Researcher: The target is a galectin from placental mammals, with the sequence MSPGEKLDPLPDNFILQPPVFHPIVPYVTTIFGGLHTGKMVMLQGVVPQNARRFQVDFQCGCSLEPRPDIAIHFNPRFHTIKPHVICNTLRGGHWQAEARWPGLALQRGASFLILFLFGNEAVKVSVNGQHFLHYTYRLPLSRVDTLGIFGDILVKAVGFLNINVSFSGTKACAAAASDVL

The starting antibody Fv is VH: EVQLVESGGALVQPGRSLRLSCAASGFTISSYEMHWVRQAPGKGLEWVSGIGYNSDNTGYADSVKGRFTISRDNAKNSLYLQVNSLRAEDTALYYCVKDAFELKGTILVYSGDDYWGQGTLVTVSS VL: DIVMTQFPLSLPVTPGEPASISCRSSQSFLYEFEDLDVDWYLQKPGQSPQLLIYLGSNRVSGVPDRFSGSGSGTDFTLKISRVEAEDVGVYYCMQDDDPPTFGQGTRLEIK

Here is the predicted structure of the unmutated complex.
């Protein structure tokens, strides 16, 4: 290490979470350390040939009854006449106003890579390396501790990454991670 | 003010064809999913066909597949339904319907109510 | 295709009394925790249908607050807390999966 070069300390509370391979859907798991700005979730999988829809839920708990609040519901729909993605929030058992995006960037029978990057005010979602949508938080991100995956999806891998903006004293790593989306 | 005005309905014999038209005003149809819904006299509602904001996305009820073709002309702000090989069971009032969600940029936004025209009557009788 | 079944098909009501209309989906291909989005329409005599409730429970702007929608899974309900003469007509539930389908309708009449 050169004189005068400073290493940023690792955040005391950062927790690495190992990827999960080939989980069976429906899949529900804890997000280690919960969600916060700088977290990224990676979902790699295949859309079945006859898929109707699937959902990825970022939840406030994992109870079955009552159903947990869902801060971010990400719901691709493979309708013949109107393929689209719905995002919404479930609060106290009540769905809020839908946000919809036309098209899917996903295809029945095809492999995919979805990245969820959690920013200060919104999650940014990319599909197969291309920015697809952003969804402004309606519940505090800090309440989210659970990932749920349901529906017509075959999951190859789920990955969790904490984006460390103070990474080894080089700002380029944080900037490069932000630029991926 | 949003308006949808259907036309082209007529009394025809079985096996004949018609072209139904829907002229829209007060909004731009290219930003909306558009549909045809029919109602046989004294009966309930039946979805017939739909077309997305991307005109490549079309759908048909099983009862009309292969006989009916939906299309849109965004420059004329108009929706069409070509109805071929008409049968007695196709007798109905045909409504043009605007979806409630509007394409704004890259997202769909709830823009208010859907809207239904007054309908155009197709009667298929020998 | 998802079949939507309404009950009752005919609903005579005294003005000022509540009314309740049920709609049930056939649920052939829903996965766990999937909600079926259901819209409610009113067709007044001699008029085109008009949307009252979208996405299960959301009232369209200008619809009186005596109308409410609820339900999840396969069972959905439209309630009118106090029926008025202007509420007469045929009520339809509709699901917007692929393809869209309507219930057979509930005729609400004043008696």
């Amino acid at each position: 290490m050169s004189p005068g070069e400073k290493l940023d300390p690792l955040p005391d509370n950062f927790i690495l979470q190992p990827p999960v391979f080939h989980p069976i859907v429906p899949y529900v798991t804890t997000i280690f350390g919960g969600l916060h700005t700088g977290k990224m979730v990676m979902l790699q999988g295949v859309v079945p040939q006859n898929a109707r829809r699937f959902q990825v839920d970022f939840q406030c708990g994992c109870s079955l009854e009552p159903r947990p609040d869902i801060a971010i519901h990400f719901n691709p729909r493979f309708h013949t006449i109107k393929p689209h993605v719905i995002c919404n929030t479930l609060r106290g058992g009540h769905w809020q106003a839908e946000a919809r995006w036309p098209g899917l960037a996903l295809q029945r029978g095809a492999s995919f890579l979805i990245l969820f990057l959690f920013g200060n005010e919104a999650v940014k979602v990319s599909v197969n390396g291309q920015h697809f949508l952003h969804y402004t938080y309606r519940l505090p991100l800090s309440r989210v501790d659970t990932l749920g995956i349901f529906g017509d999806i075959l999951v190859k891998a789920v990955g969790f990454l904490n984006i460390n903006v103070s990474f080894s004293g080089t700002k380029a790593c944080a900037a490069a991670a932000s630029d991926v989306l | 003010e949003v308006q949808l005005v259907e036309s082209g309905g007529a009394l025809v014999q079985p096996g004949r064809s018609l072209r139904l038209s829907c002229a829209a005003s007060g909004f731009t149809i290219s930003s909306y999913e558009m549909h045809w819904v029919r109602q046989a006299p004294g009966k309930g509602l039946e979805w017939v066909s739909g077309i997305g904001y991307n005109s490549d996305n079309t759908g048909y009820a099983d009862s009309v597949k292969g006989r009916f073709t939906i299309s849109r002309d965004n420059a004329k702000n108009s929706l069409y339904l070509q109805v071929n090989s008409l049968r007695a069971e196709d007798t109905a009032l045909y409504y043009c319907v605007k979806d409630a969600f509007e394409l704004k940029g890259t997202i769909l936004v709830y823009s208010g109510d859907d809207y239904w025209g007054q309908g155009t009557l197709v009667t298929v009788s020998s | 295709d998802i079949v939507m079944t309404q009950f009752p098909l005919s609903l005579p009501v005294t003005p000022g009394e509540p009314a309740s209309i049920s709609c049930r989906s056939s649920q052939s291909f829903l996965y766990e925790f999937e909600d079926l989005d259901v819209d409610w329409y009113l067709q007044k005599p001699g008029q085109s249908p008009q949307l009252l409730i979208y996405l299960g429970s959301n009232r369209v702007s200008g619809v009186p607050d005596r109308f409410s929608g609820s339900g999840s899974g396969t069972d959905f309900t439209l309630k009118i807390s106090r029926v008025e003469a202007e509420d007469v007509g045929v009520y339809y539930c509709m699901q917007d999966d692929d393809p869209p389908t309507f219930g057979q309708g509930t005729r609400l009449e004043i008696k």

Modeller: Every structure and effect on binding here is computed rather than measured.

Researcher: Numbering each chain sequentially, with H: for heavy, L: for light and no prefix for the target, what do H:I107M, H:L108I and L:D97E do?

Modeller: Predicted affinity is higher, so all three carry forward. In CDR-H3, H:Met107 adds Ala99 to isoleucine's contact with Trp101. H:Ile108 keeps the backbone hydrogen bond to Arg100 and adds packing on Trp101. In CDR-L3, L:Glu97 moves a salt bridge from Arg52 to Arg53. Fuller coverage of the target strand may help, though no substitution is isolated.

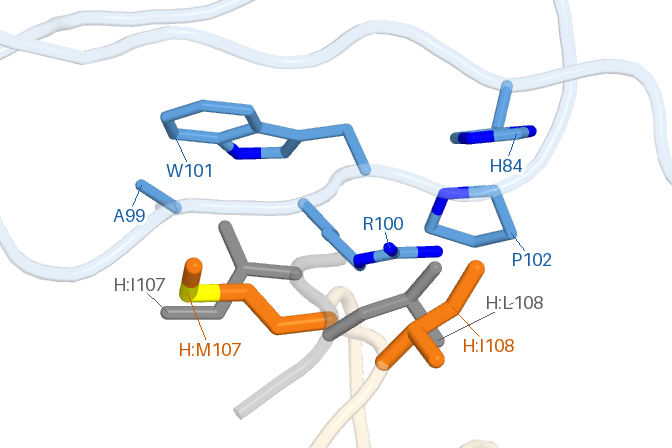
H:L108I and H:I107M near Ala99, Arg100, Trp101 and Pro102, with old side chains gray, new ones orange and target residues blue. Throughout, dashed lines are the polar contacts of just the one model drawn; the text follows the consensus of the predictions, so the two can differ.

Researcher: What about H:G52E, H:I108Q and L:F33H?

Modeller: Computed binding goes down. Polar H:Gln108 keeps the backbone bond but loses Trp101, which may favor a hydrophobic neighbor. In CDR-L1, L:His33 trades packing on Arg67 for backbone hydrogen bonds. H:Glu52 in CDR-H2, like the glycine, only grazes the target.

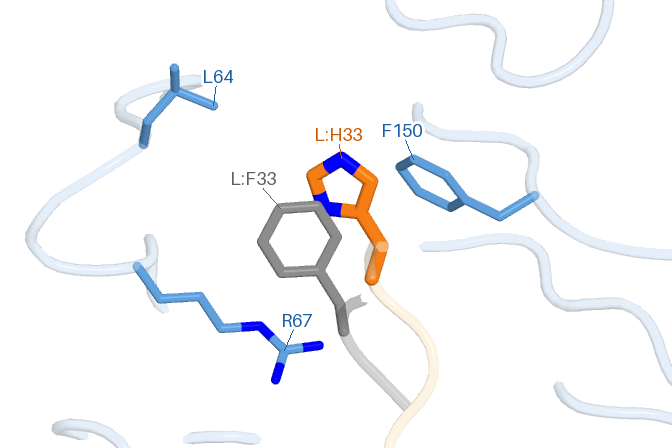
L:F33H near Leu64, Arg67 and Phe150.

Researcher: And L:Y31K, L:D37L and L:D98G?

Modeller: They are predicted to weaken binding. In CDR-L1, L:Tyr31 loses its hold on Gly151 and Asp152, and L:Asp37 its salt bridge to Arg77. Neither replacement finds a steady partner. In CDR-L3, glycine bonds to His79 through its backbone but cannot reproduce L:Asp98's hydrogen bonds to Thr80.

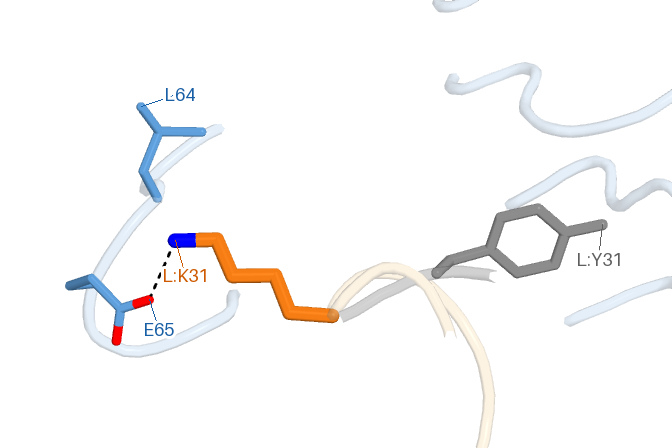
L:Y31K near Leu64 and Glu65, with the old binder laid onto the new pose.

Researcher: How do L:D96N and L:E97H fare?

Modeller: Predicted affinity is lower. L:Asn96 gives up the salt bridge to Lys82 and the backbone bond to His79, while L:His97 meets Arg53 with a hydrogen bond and packing instead of a salt bridge. This basic patch seems to prefer acids on CDR-L3.

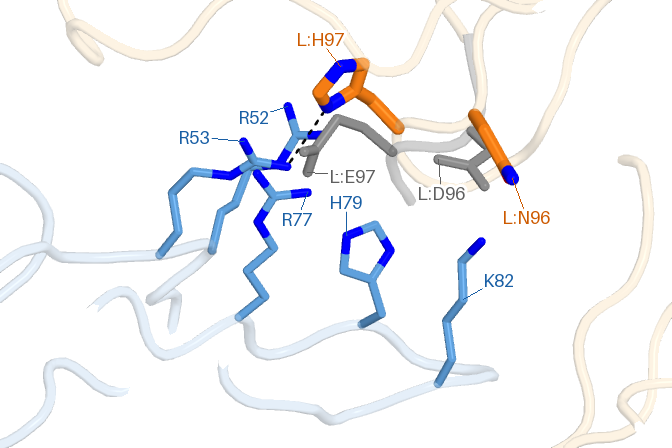
L:E97H and L:D96N near Arg52, Arg53, His79 and Lys82.

Researcher: Suppose we combine H:M107I, L:D96P and L:E97D.

Modeller: That is predicted to impair binding. H:Ile107 drops Ala99. L:Pro96 has neither a charge for Lys82 nor a backbone NH, and only brushes the target. L:Asp97 pairs with both Arg52 and Arg53, apparently without making up the difference.

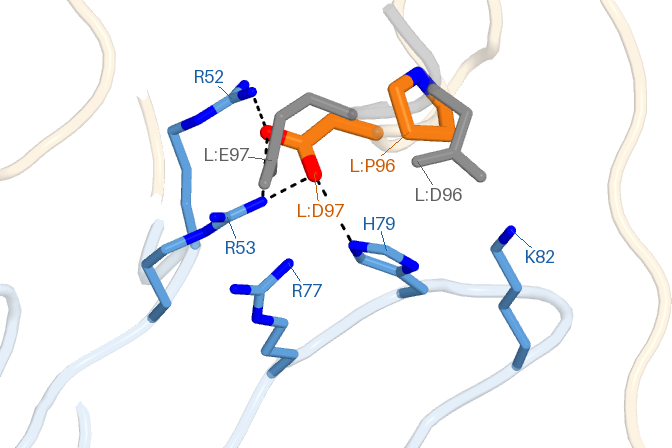
L:E97D and L:D96P near Arg52, Arg53, His79 and Lys82.

Researcher: What happens with H:I108L, L:F33G and L:E97D?

Modeller: Computed binding goes down. H:Leu108 misses Trp101, L:Gly33 has no ring to lay against Arg67 and Phe150, and L:Asp97 switches back to Arg52. Lost packing on two loops is a plausible cause.

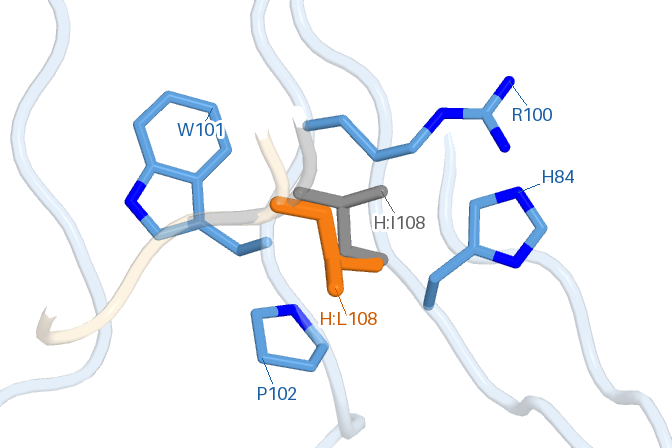
H:I108L near Arg100, Trp101 and Pro102.

Researcher: And a trial of H:G59H with L:Y31L?

Modeller: Predicted affinity is far lower, and the modelled complex is too uncertain to read contacts from. H:Gly59 in CDR-H2 lies beside Thr80 and Ile81, where histidine might crowd, and leucine lacks L:Tyr31's ring and hydroxyl. Both explanations are tentative.

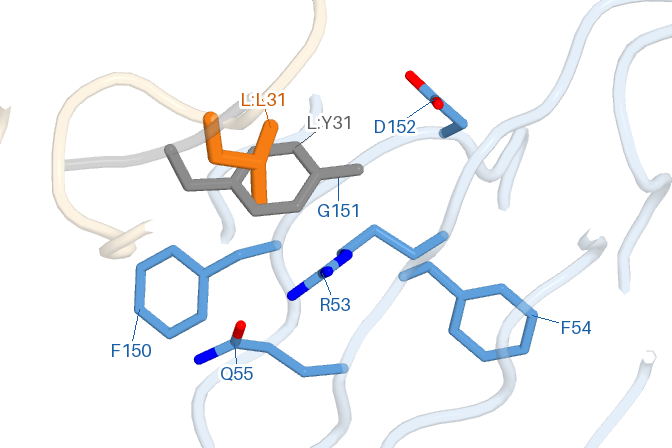
L:Y31L laid onto the earlier design's pose, near Phe150, Gly151 and Asp152.

Researcher: What follows from L:E34P, L:L55I and L:D98N?

Modeller: They are predicted to weaken binding greatly. L:Pro34 in CDR-L1 rests on Trp95, surrendering glutamate's salt bridge to Arg53 and hydrogen bond to Asn75. L:Asn98 loses His79 and the bond to Thr80's backbone. L:Ile55 in CDR-L2 gains packing on Glu98. The blame cannot be assigned to any one.

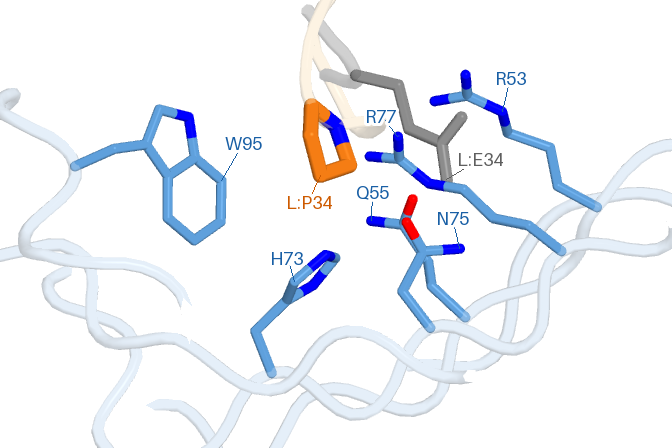
L:E34P near Arg53, Asn75 and Trp95.

Researcher: How about L:Y31E, L:F33G and L:D98S?

Modeller: Computed binding goes down sharply. Both CDR-L1 rings lose their packing, and the smaller L:Ser98 hardly reaches His79 or Thr80. A new salt bridge from L:Glu32 to Arg67 does not seem to compensate.

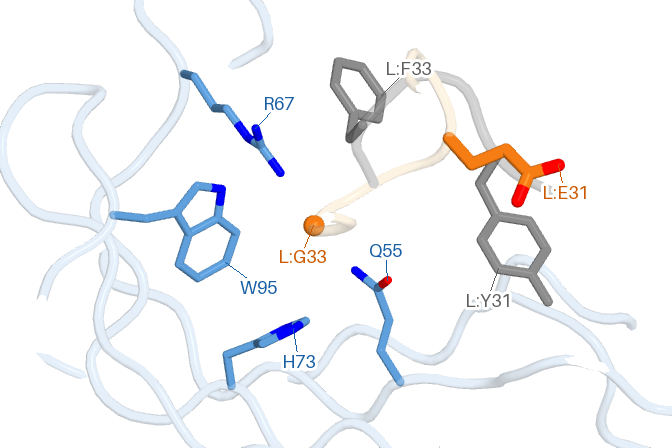
L:F33G and L:Y31E near Gln55, Arg67 and Trp95, with the old binder laid onto the new pose.

Researcher: What do H:T106D and L:E32Y do?

Modeller: They are predicted to improve binding, and both join the best design so far. L:Glu32 has no steady contact, whereas L:Tyr32 packs against hydrophobic Leu64 and Phe150 and bonds to Gln55 through its backbone. Neighboring L:Phe33 gains Pro68 and Ile70. H:106 in CDR-H3 only skims Trp101 and Pro102 either way, so tyrosine is the likelier contributor, though it is not tested alone.

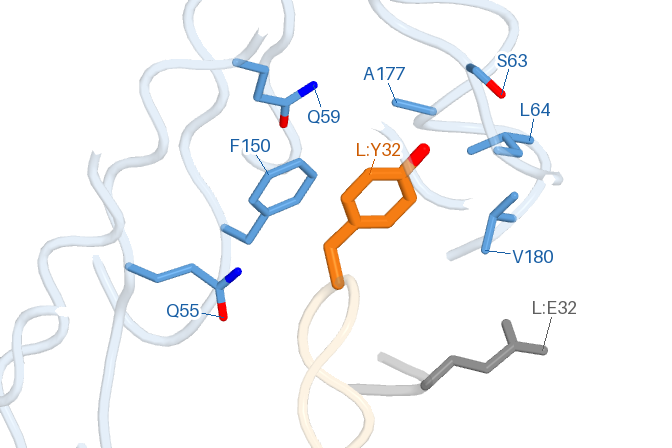
L:E32Y near Gln55, Leu64 and Phe150, with the old binder laid onto the new pose.

Researcher: From there, H:G52Y, H:D106G and L:D98Q?

Modeller: Predicted affinity is much lower. H:Tyr52 reaches Ile81, Lys82 and Pro102, but the pose shifts and framework H:Trp47 leaves Ile81, perhaps displaced by the added bulk. L:Gln98 swaps the Thr80 hydrogen bonds for backbone bonds with His79. H:Gly106 remains peripheral.

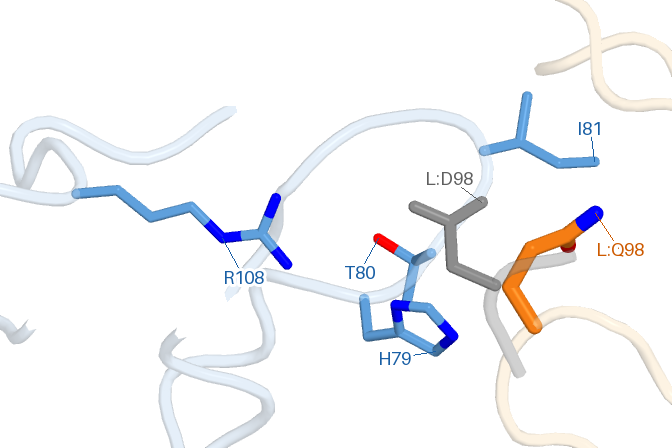
L:D98Q near His79, Thr80 and Ile81.

Researcher: And L:E34K, L:D35Y and L:D37F, all in CDR-L1?

Modeller: They are predicted to impair binding. L:Tyr35 makes new contacts, including Arg77, Ile86 and Trp95, and L:Phe37 removes a negative charge near Glu98 without finding a partner. However, L:Lys34 loses glutamate's links to Arg53, His73 and Asn75. Three acids give way to a positive charge and two rings near arginines, which may outweigh the packing.

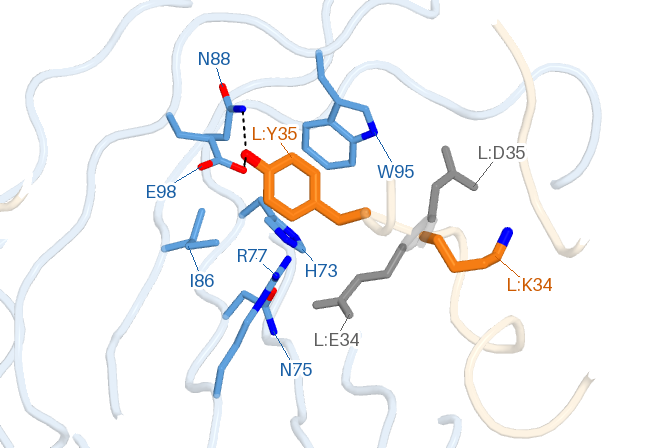
L:D35Y and L:E34K near His73, Arg77, Ile86 and Trp95, with the old binder laid onto the new pose.

Researcher: What about H:E33Q, H:G50I and L:D96E?

Modeller: Computed binding goes down steeply, with no reliable pose. H:Glu33 in CDR-H1 and L:Asp96 both pair with Lys82, and this trial neutralizes one and lengthens the other. It also adds bulk at H:50 in CDR-H2, beside Ile81. Any of these could matter.

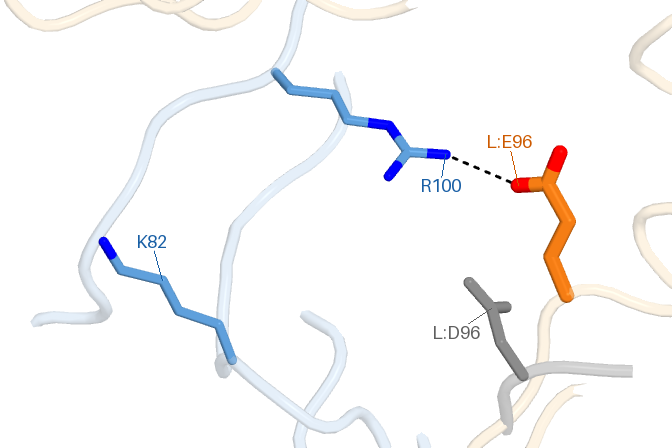
L:D96E near Lys82 and Arg100.

Researcher: How do H:G59I, H:L103I and H:D106I compare?

Modeller: Predicted affinity is lower. H:Ile59 packs on Ile81, but H:Trp47 loses that contact and H:Asn57 loses Pro83, again suggesting little spare room. In CDR-H3, H:Ile103 keeps leucine's contact with Pro102, and H:Ile106 stays at the margin.

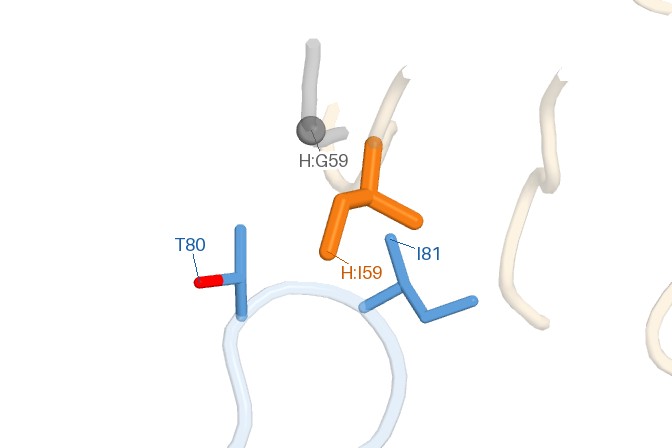
H:G59I near Thr80 and Ile81.

Researcher: And H:E33A, H:F101D and L:E34P?

Modeller: They are predicted to strengthen binding and are kept. H:Ala33 gives up its salt bridge to Lys82, but CDR-H3 takes over. H:Asp101 pairs with both Lys82 and Arg100, where phenylalanine only packs on Arg100, and H:Asp99 also engages Lys82. L:Pro34 trades glutamate's polar bonds for packing on His73 and Trp95. Proline here also appears in a much poorer variant, so its own effect is unresolved.

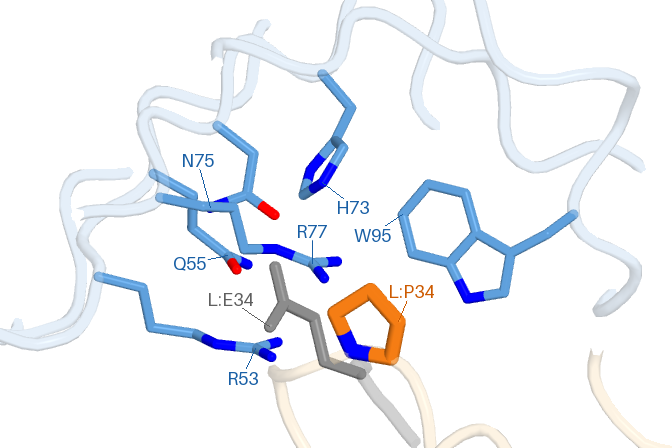
L:E34P near Arg53, His73 and Trp95.

Researcher: Which design is best overall?

Modeller: This one, with a confidently modelled interface and far higher predicted affinity than the start: VH: EVQLVESGGALVQPGRSLRLSCAASGFTISSYAMHWVRQAPGKGLEWVSGIGYNSDNTGYADSVKGRFTISRDNAKNSLYLQVNSLRAEDTALYYCVKDADELKGDMIVYSGDDYWGQGTLVTVSS VL: DIVMTQFPLSLPVTPGEPASISCRSSQSFLYYFPDLDVDWYLQKPGQSPQLLIYLGSNRVSGVPDRFSGSGSGTDFTLKISRVEAEDVGVYYCMQDEDPPTFGQGTRLEIK

It carries H:E33A, H:F101D, H:T106D, H:I107M, H:L108I, L:E32Y, L:E34P and L:D97E.

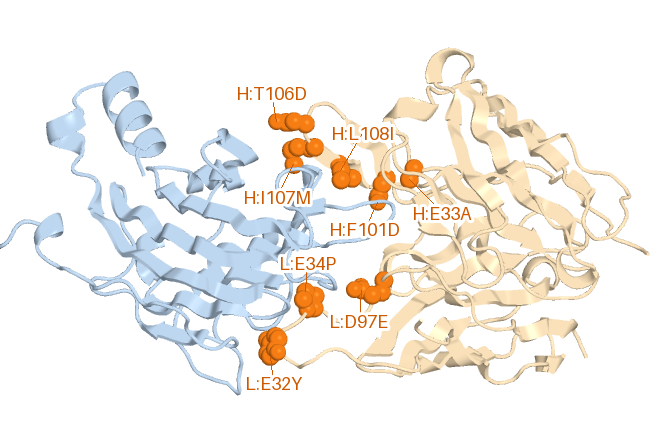
The final complex, target pale blue and binder pale orange, with side chains that differ from the start as orange spheres.

Researcher: What does this target want from a binder?

Modeller: Bearing in mind that substitutions always come in groups, the predictions favor acids facing its basic residues: H:Asp99, H:Asp101 and L:Asp96 around Lys82, with H:Asp101 also reaching Arg100, and L:Glu97 at Arg53. They favor L:Asp98 bonding to Thr80, and hydrophobic H:Met107 and H:Ile108 against Trp101, with the backbone bond to Arg100 intact. Aromatic rings at L:31, L:32 and L:33 cover the surface around Leu64, Phe150 and Gly151. They disfavor removing those rings, neutralizing the CDR-L3 acids, or enlarging the glycines at H:50, H:52 and H:59 beside Ile81.